# Side-chain changes in a minibinder against a DUF1667 domain-containing protein

The target was a DUF1667 domain-containing protein.

Target sequence: MKKTHNYTCINCPLSCSLELTEEDGEVLEVRGADCKVGQKYAVEEFRNPRRTVSTTVRVQGGVLPLLPVVSAAPIPKALVREAVRTLAAVTVEAPVADGQVIYPDILGTGVDIIASRRLEAGVSG

Starting minibinder: SHKFADFLLDIFDDGEEFFEFLKEMDELFSDSRSEIIIFLEIVLDELKKARRMYGPSKKIEDMIQVAKDYLEKVKSR

Here is the predicted structure of the unmutated complex.
């Protein structure tokens, strides 16, 4: 069964809209790319999609028991679920600074997980 | 910021996949009923934010209902 995926090329100011058609994981066609760079970009993104992770970690001694965290850069999409699972078991101690590294090098990706807000110390619960 | 809402909508294909995720999170929070409740409330609030920003859709409404039902289930333990 053929499937179509849409991408926006980031390699030039024109930001071409790209349409990749595949069947059973095999790339059949990329439309909208008049150059090799755009075609390569669509194939690379299809084969190795990346996503920014957004989730929470546990907090000890904070005004709230959960802290929002994000990945500092996109990571391979295939690792996102495992990254969330890993972070669910993490507990940090308050206070937490905005942008503080919460978990370095998540799943060997070279990407850090950082606090997306500050969180102050509060009543120990 | 709407990063968590966008993440939830991007990473799950439908309500069934989302349900399995909530079940997995529930298991990971097994000794902390209050933390799973707070997590589910955050998730539900983010999905409602997404509905306000992007309008209703079958996917968003299904995910909201799944989160509501799961939250009620946990609260009734």
């Amino acid at each position: 069964m053929k499937k179509t995926h849409n991408y926006t090329c980031i390699n030039c100011p024109l930001s071409c809209s790209l349409e990749l058609t595949e069947e059973d994981g095999e790339v059949l066609e990329v439309r909208g790319a008049d150059c090799k760079v755009g075609q390569k970009y669509a194939v690379e993104e299809f084969r190795n999609p990346r996503r920014t992770v957004s989730t929470t970690v546990r907090v000890q001694g904070g005004v709230l028991p959960l802290l929002p965290v994000v990945s500092a850069a996109p990571i391979p999409k295939a690792l996102v679920r495992e990254a969330v699972r890993t972070l669910a078991a993490v507990t940090v101690e308050a206070p937490v600074a905005d942008g503080q590294v919460i978990y370095p090098d998540i799943l060997g990706t070279g990407v850090d997980i950082i606090a997306s807000r500050r969180l102050e110390a509060g009543v120990s619960g | 910021s709407h990063k968590f809402a966008d993440f939830l909508l991007d990473i799950f294909d439908d309500g069934e996949e989302f349900f399995e995720f909530l079940k997995e999170m529930d298991e990971l929070f097994s000794d902390s009923r209050s933390e799973i409740i707070i997590f589910l409330e955050i998730v539900l609030d983010e999905l409602k934010k997404a509905r306000r920003m992007y309008g209703p859709s079958k996917k968003i409404e299904d995910m909201i209902q799944v989160a509501k039902d799961y939250l009620e289930k946990v609260k009734s333990r």

Every structure and every effect on binding described here was computed, not measured.

## Round 1: Glu24→Lys

Glu24→Lys, in the binder's second helix, underperformed the starting design in silico. The glutamate had rested against target Arg85 in a salt bridge, whereas the lysine variant could not be placed reliably. Putting a positive charge beside an arginine probably turned attraction into repulsion.

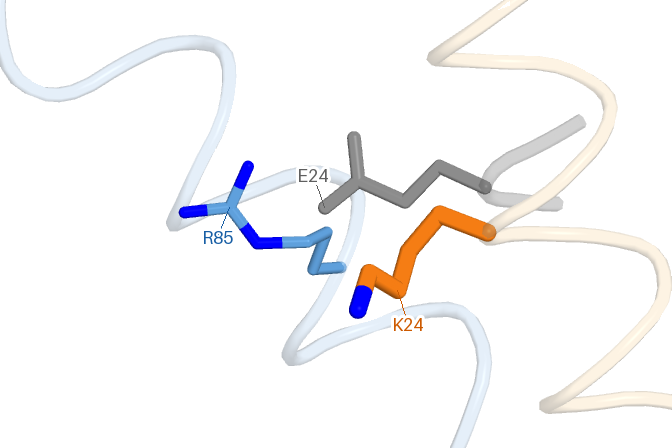
Glu24→Lys beside target Arg85, with the old side chain in gray, the new one in orange and the target residue in blue. Each close-up shows one of several predicted models, with close polar atoms joined by dashes; the description keeps to bonds found in a majority of the models.

## Round 2: Phe29→Tyr

Computed binding held level with Phe29→Tyr, late in helix 2, and the change was not kept. Either ring lay against target Arg58, but tyrosine also reached target Leu66 and hydrogen-bonded to the backbone and side chain of target Thr56. Binder Phe39 met Thr56 too, while binder Phe4 lost its backbone hydrogen bond to target Ser54, so gains and losses may have cancelled.

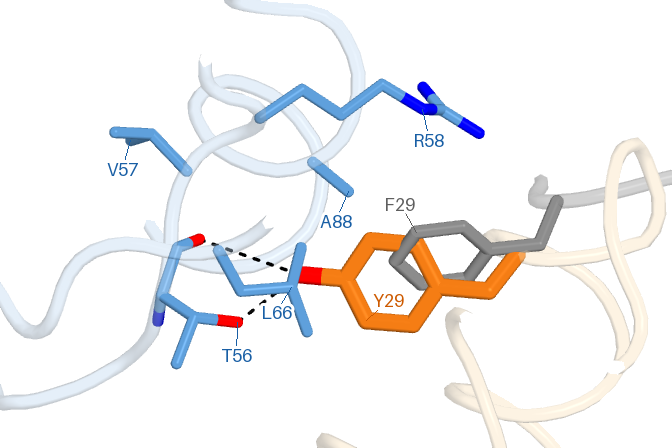
Phe29→Tyr among target Thr56, Arg58, Leu66 and Ala88.

## Round 3: Glu24→Leu

Glu24→Leu was inferior to the starting design by the score. Leucine could not replace the salt bridge to target Arg85, and the variant's position on the target was uncertain. That a neutral residue also fell short suggested that the acid itself was useful.

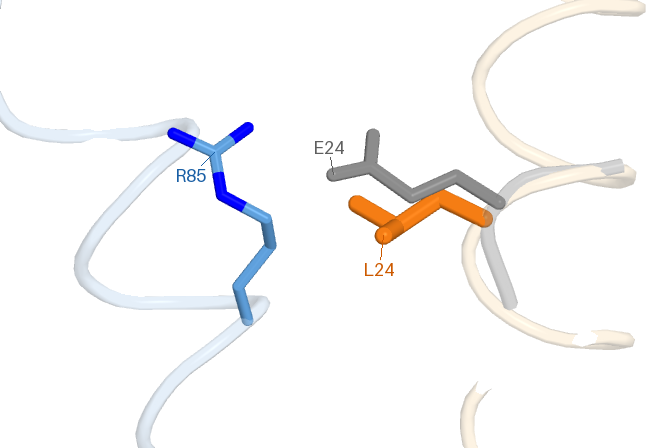
Glu24→Leu near target Arg85, with the variant laid onto the earlier design's pose.

## Round 4: Ile38→Thr

In helix 3, Ile38→Thr made no appreciable difference to predicted binding, and the starting design remained the current lead. Threonine touched target Pro65 and Leu66 just as isoleucine had, so this contact seemed to tolerate a smaller, more polar side chain.

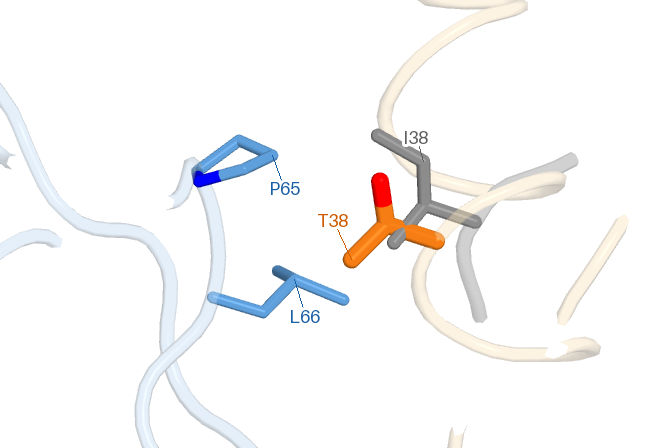
Ile38→Thr with target Pro65 and Leu66.

## Round 5: Glu24→Tyr

Glu24→Tyr was predicted to diminish binding. An aromatic ring can stack against arginine, but no trustworthy pose emerged to support that here. Tyrosine apparently offered too little in exchange for the salt bridge to target Arg85.

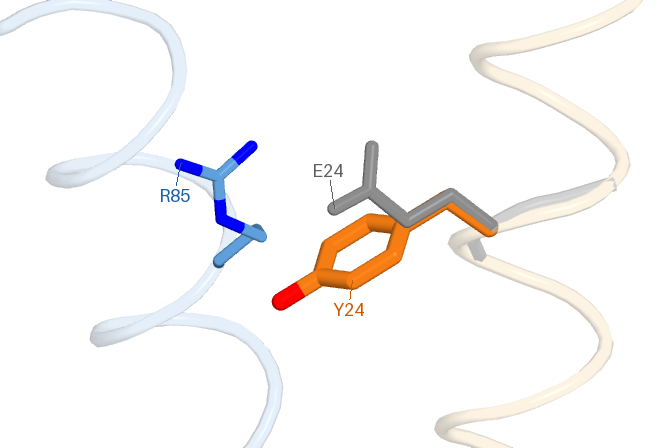
Glu24→Tyr near target Arg85, with the variant superimposed on the earlier design's pose.

## Round 6: Glu17→Ile

With Glu17→Ile, early in helix 2, computed binding went down. Glu17 had formed a salt bridge with target Arg81, and the isoleucine variant had no dependable placement. As at position 24, the likely cost was leaving an arginine of the target's helix without its acidic partner.

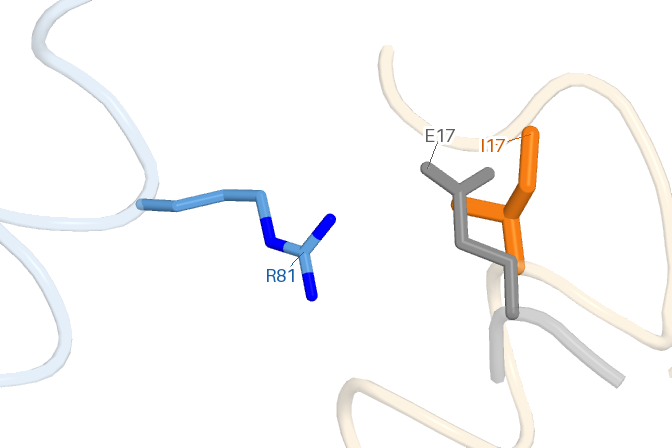
Glu17→Ile beside target Arg81.

## Round 7: Glu35→Leu

Glu35→Leu, in helix 3, outperformed the starting design in silico by a wide margin and became the current lead. The glutamate had leaned on target Arg58 and formed a salt bridge with it. Leucine gave up the charge pairing, stayed against Arg58 and added target Pro65 and Leu66, while binder Phe39 also came onto Leu66. Covering this nonpolar patch was apparently worth much more than the salt bridge.

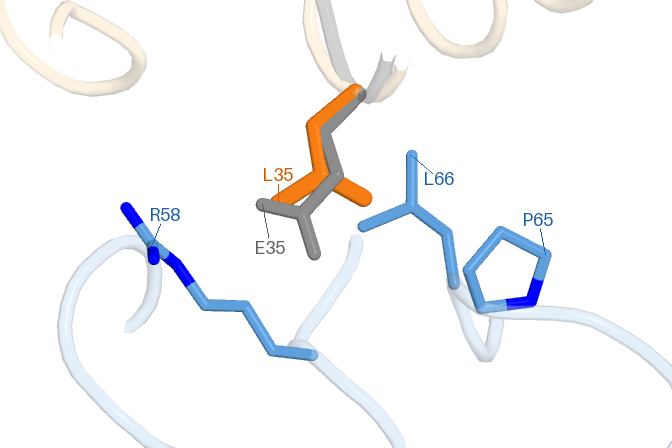
Glu35→Leu with target Arg58, Pro65 and Leu66, the old binder laid onto the new pose.

## Round 8: Phe7→Tyr

Made on the Leu35 design, Phe7→Tyr in helix 1 sent computed binding sharply down. Phenylalanine had sat against target Val53, Ser54, Val80 and Val84. Tyrosine kept all but Val84, and binder Ile11 came away from target Arg51. A hydroxyl among valines is costly to bury, and the longer side chain may also have fitted poorly.

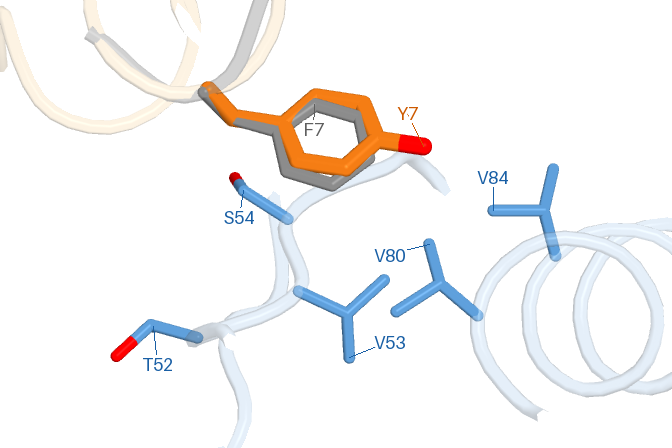
Phe7→Tyr among target Val53, Ser54, Val80 and Val84.

## Round 9: Phe29→Ile

Phe29→Ile underperformed the current lead in silico. Where the ring had lain against target Arg58, isoleucine only grazed it, and binder Glu24 lost a salt bridge that it made to target Arg81 in the current lead. Since tyrosine had been tolerated, a flat aromatic face probably mattered more than hydrophobicity alone.

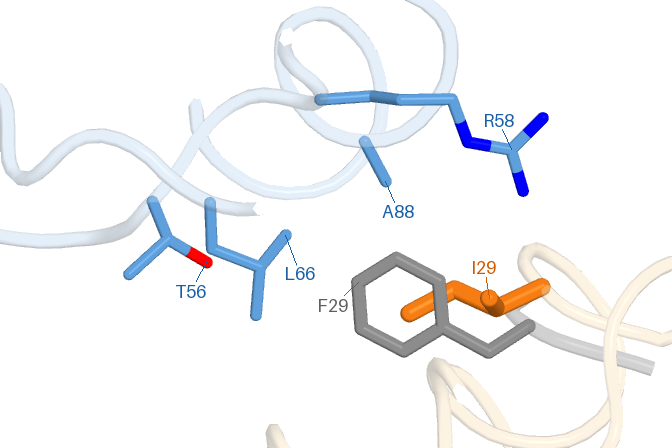
Phe29→Ile with target Thr56, Arg58, Leu66 and Ala88.

## Round 10: Ile38→Leu

Ile38→Leu was on a par with the current lead by the score and was not carried forward. Isoleucine here touched only target Pro65. Leucine reached target Leu66 as well, but binder Phe39 lost its own contact with that residue, which looked like an even trade.

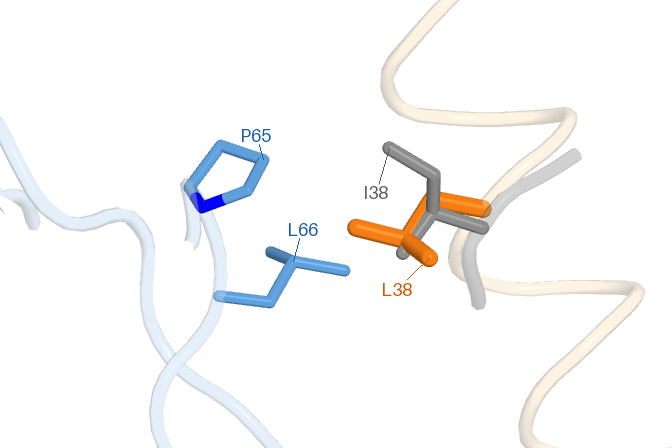
Ile38→Leu beside target Pro65 and Leu66.

## Round 11: Met25→Val

A large drop in predicted binding followed Met25→Val in helix 2. Methionine had extended to target Val84, whereas valine made no lasting contact with the target. Binder Ile11 also parted from target Arg51, and binder Glu24 lost its salt bridge to target Arg81. Valine is shorter and, being β-branched, less suited to a helix, and either property could have unsettled the interface.

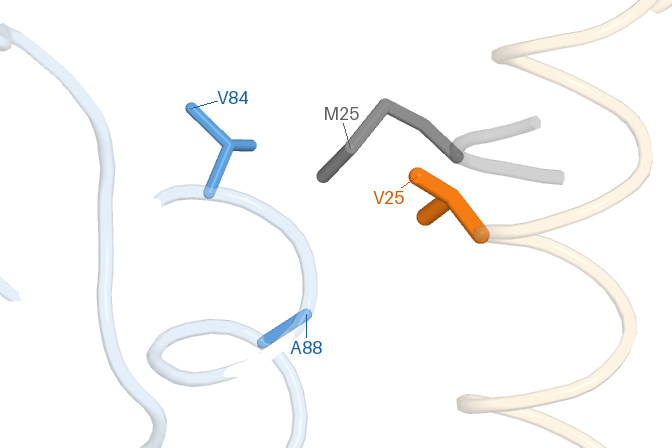
Met25→Val with target Val84 and Ala88.

## Round 12: Ile42→Met

Ile42→Met, in helix 3, left computed binding essentially unchanged, so isoleucine stayed. Methionine preserved the contact with target Leu66 and stretched to target Thr56. The extra contact may have only paid for ordering a more flexible side chain.

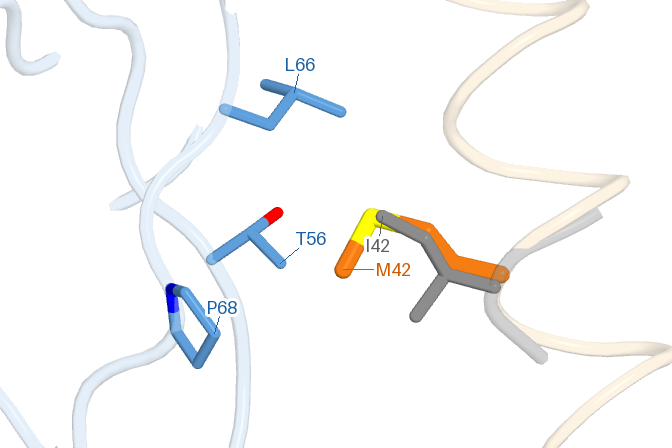
Ile42→Met near target Thr56, Leu66 and Pro68.

## Round 13: Phe29→Val

By the score, Phe29→Val was far inferior to the current lead. In place of the ring's packing against target Arg58, valine merely brushed that arginine and target Ala88. Binder Leu28 lost its backbone hydrogen bond to Arg58, and binder Asp10 and Ile11 no longer rested on target Arg51. The trend from the aromatics through isoleucine to valine suggested that this position needed bulk and reach.

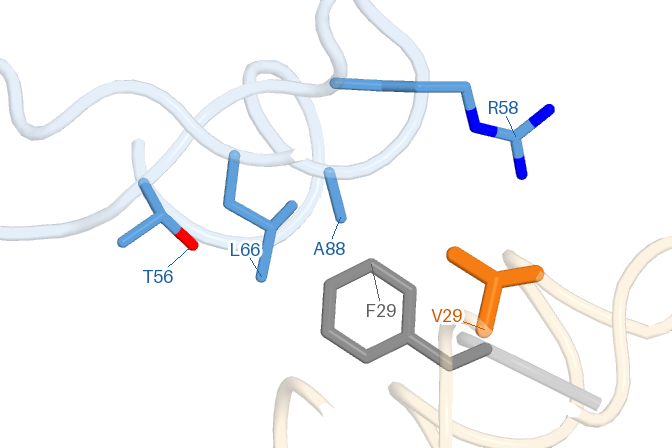
Phe29→Val among target Thr56, Arg58, Leu66 and Ala88.

## Round 14: Tyr54→Gln

Tyr54→Gln, in a binder loop, was neutral in silico and was not retained. Neither side chain engaged the target consistently, which probably explained the indifference.

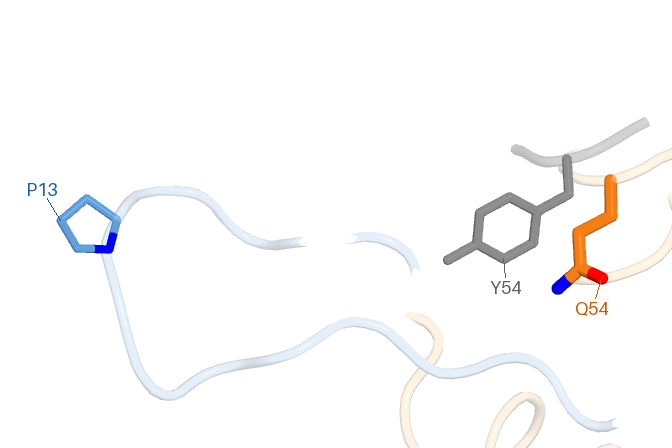
Tyr54→Gln shown with target Pro13.

## Round 15: Ile11→Gln

Ile11→Gln, in helix 1, was predicted to boost binding and joined Leu35 in the current lead. Isoleucine had contacted target Arg51, Lys77 and Val80, while glutamine only skimmed Val80. Binder Phe39 gained target Thr56, but packing was lost between binder Asp10 and target Arg51 and between binder Phe21 and target Val84. These contacts did not readily explain the gain, although an amide might suit the charged neighbors better than a hydrocarbon.

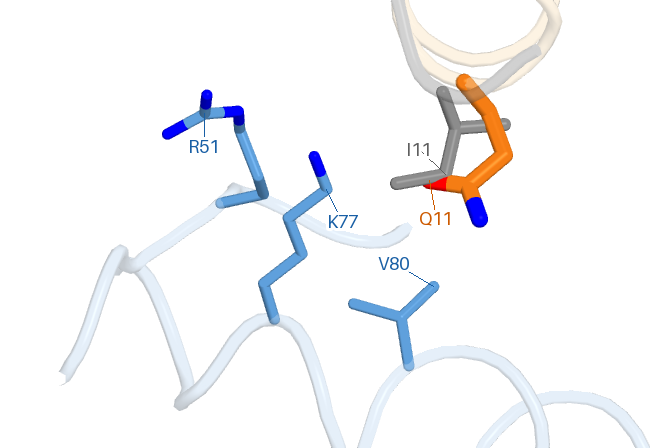
Ile11→Gln with target Arg51, Lys77 and Val80.

## Round 16: Phe39→Asp

Phe39→Asp, in helix 3, heavily underperformed the Gln11/Leu35 design in silico. The ring had covered target Thr56 and Leu66, and aspartate hydrogen-bonded to the former while still touching the latter. Binder Gln11 and Phe21 settled onto target Val80 and Val84, respectively, but binder Met25 left Val84 and binder Phe29 left Leu66. Replacing a large nonpolar surface with a charge beside a leucine probably cost far more than the hydrogen bond returned.

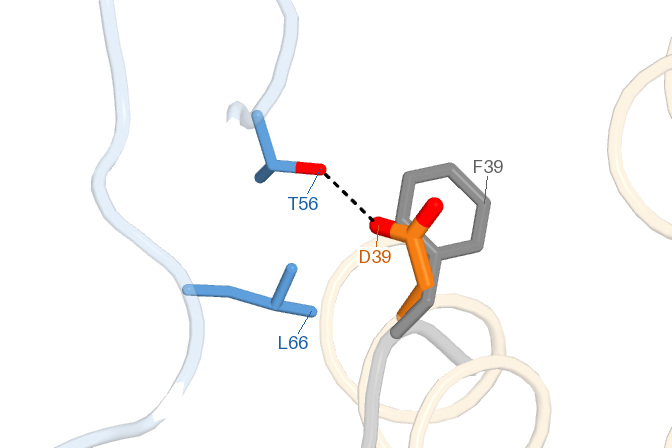
Phe39→Asp beside target Thr56 and Leu66.

## Round 17: Glu24→Asp

Computed binding went down with Glu24→Asp. In the current lead, glutamate formed salt bridges with target Arg81 and Arg85 and lay along the latter. Aspartate kept only the bridge to Arg81, and binder Met25 lost contact with target Val84. The position seemed to need glutamate's length as well as its charge.

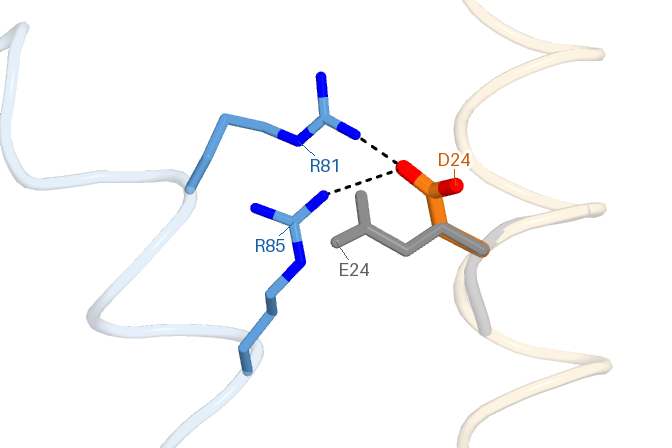
Glu24→Asp with target Arg81 and Arg85.

## Round 18: Phe7→Ala

Phe7→Ala was superior to the current lead by the score and was kept. The ring had contacted target Val53, Ser54 and Val80, whereas alanine sat against target Thr52 and Val70. Binder Lys3 moved from Val70 to target Ser116 and formed a salt bridge with target Asp98, and binder Phe4 gained target Pro68. In exchange, binder Met25 left target Val84, and binder Leu28 lost its backbone hydrogen bond to target Arg58. Removing the ring probably let helix 1 settle into a better position, an option that the bulkier tyrosine would not have offered.

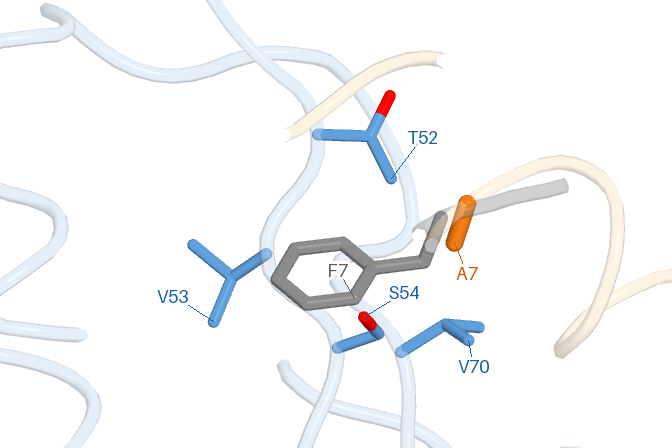
Phe7→Ala among target Thr52, Val53, Ser54 and Val70, the old binder laid onto the new pose.

## The final design and what the target favors

The best design carried Phe7→Ala/Ile11→Gln/Glu35→Leu. It far outperformed the starting design in silico, and its interface was predicted with confidence.

Final sequence: SHKFADALLDQFDDGEEFFEFLKEMDELFSDSRSLIIIFLEIVLDELKKARRMYGPSKKIEDMIQVAKDYLEKVKSR

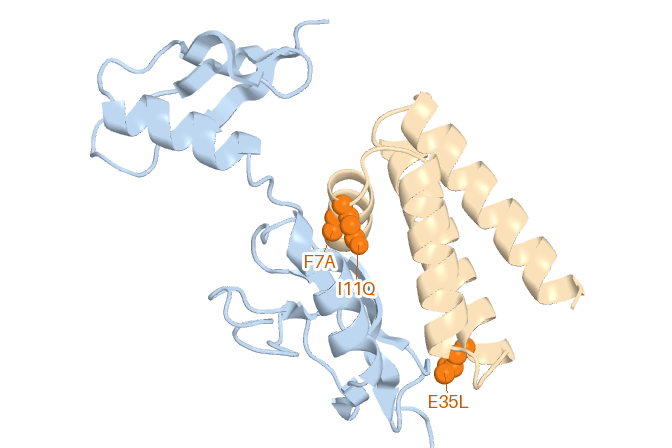
The whole final complex, with the target in pale blue, the binder in pale orange and the side chains from Phe7→Ala/Ile11→Gln/Glu35→Leu as orange spheres.

On helix 1, the predictions favored a small residue at position 7 and a polar one at 11, though alanine was tried only with Gln11 already present. In the final model, binder Gln11 hydrogen-bonded to the backbone and side chain of target Ser54, and binder Asp10 did the same with target Thr52. Binder Phe4 lay across target Ser54, Thr55 and Pro68, and binder Lys3 paired with target Asp98.

Along helix 2, they favored acids facing the target's basic helix. Binder Glu24 bridged target Arg81 and Arg85 and was preferred to every replacement tried, while binder Glu17 and the nearby loop residue Asp13 ended up paired with target Lys77. Position 29 called for an aromatic ring against target Arg58. Methionine was much preferred to valine at 25, although its contact with target Val84 was absent from the final model.

On helix 3, they favored nonpolar cover for target Pro65, Leu66 and Thr56, supplied by binder Leu35 and Phe39. Binder positions 38 and 42 tolerated the changes tried, as did loop position 54. The changes to avoid, by these predictions, were removing the acid at 17, removing or shortening it at 24, placing β-branched aliphatic residues at 25 or 29, and introducing tyrosine at 7 or aspartate at 39.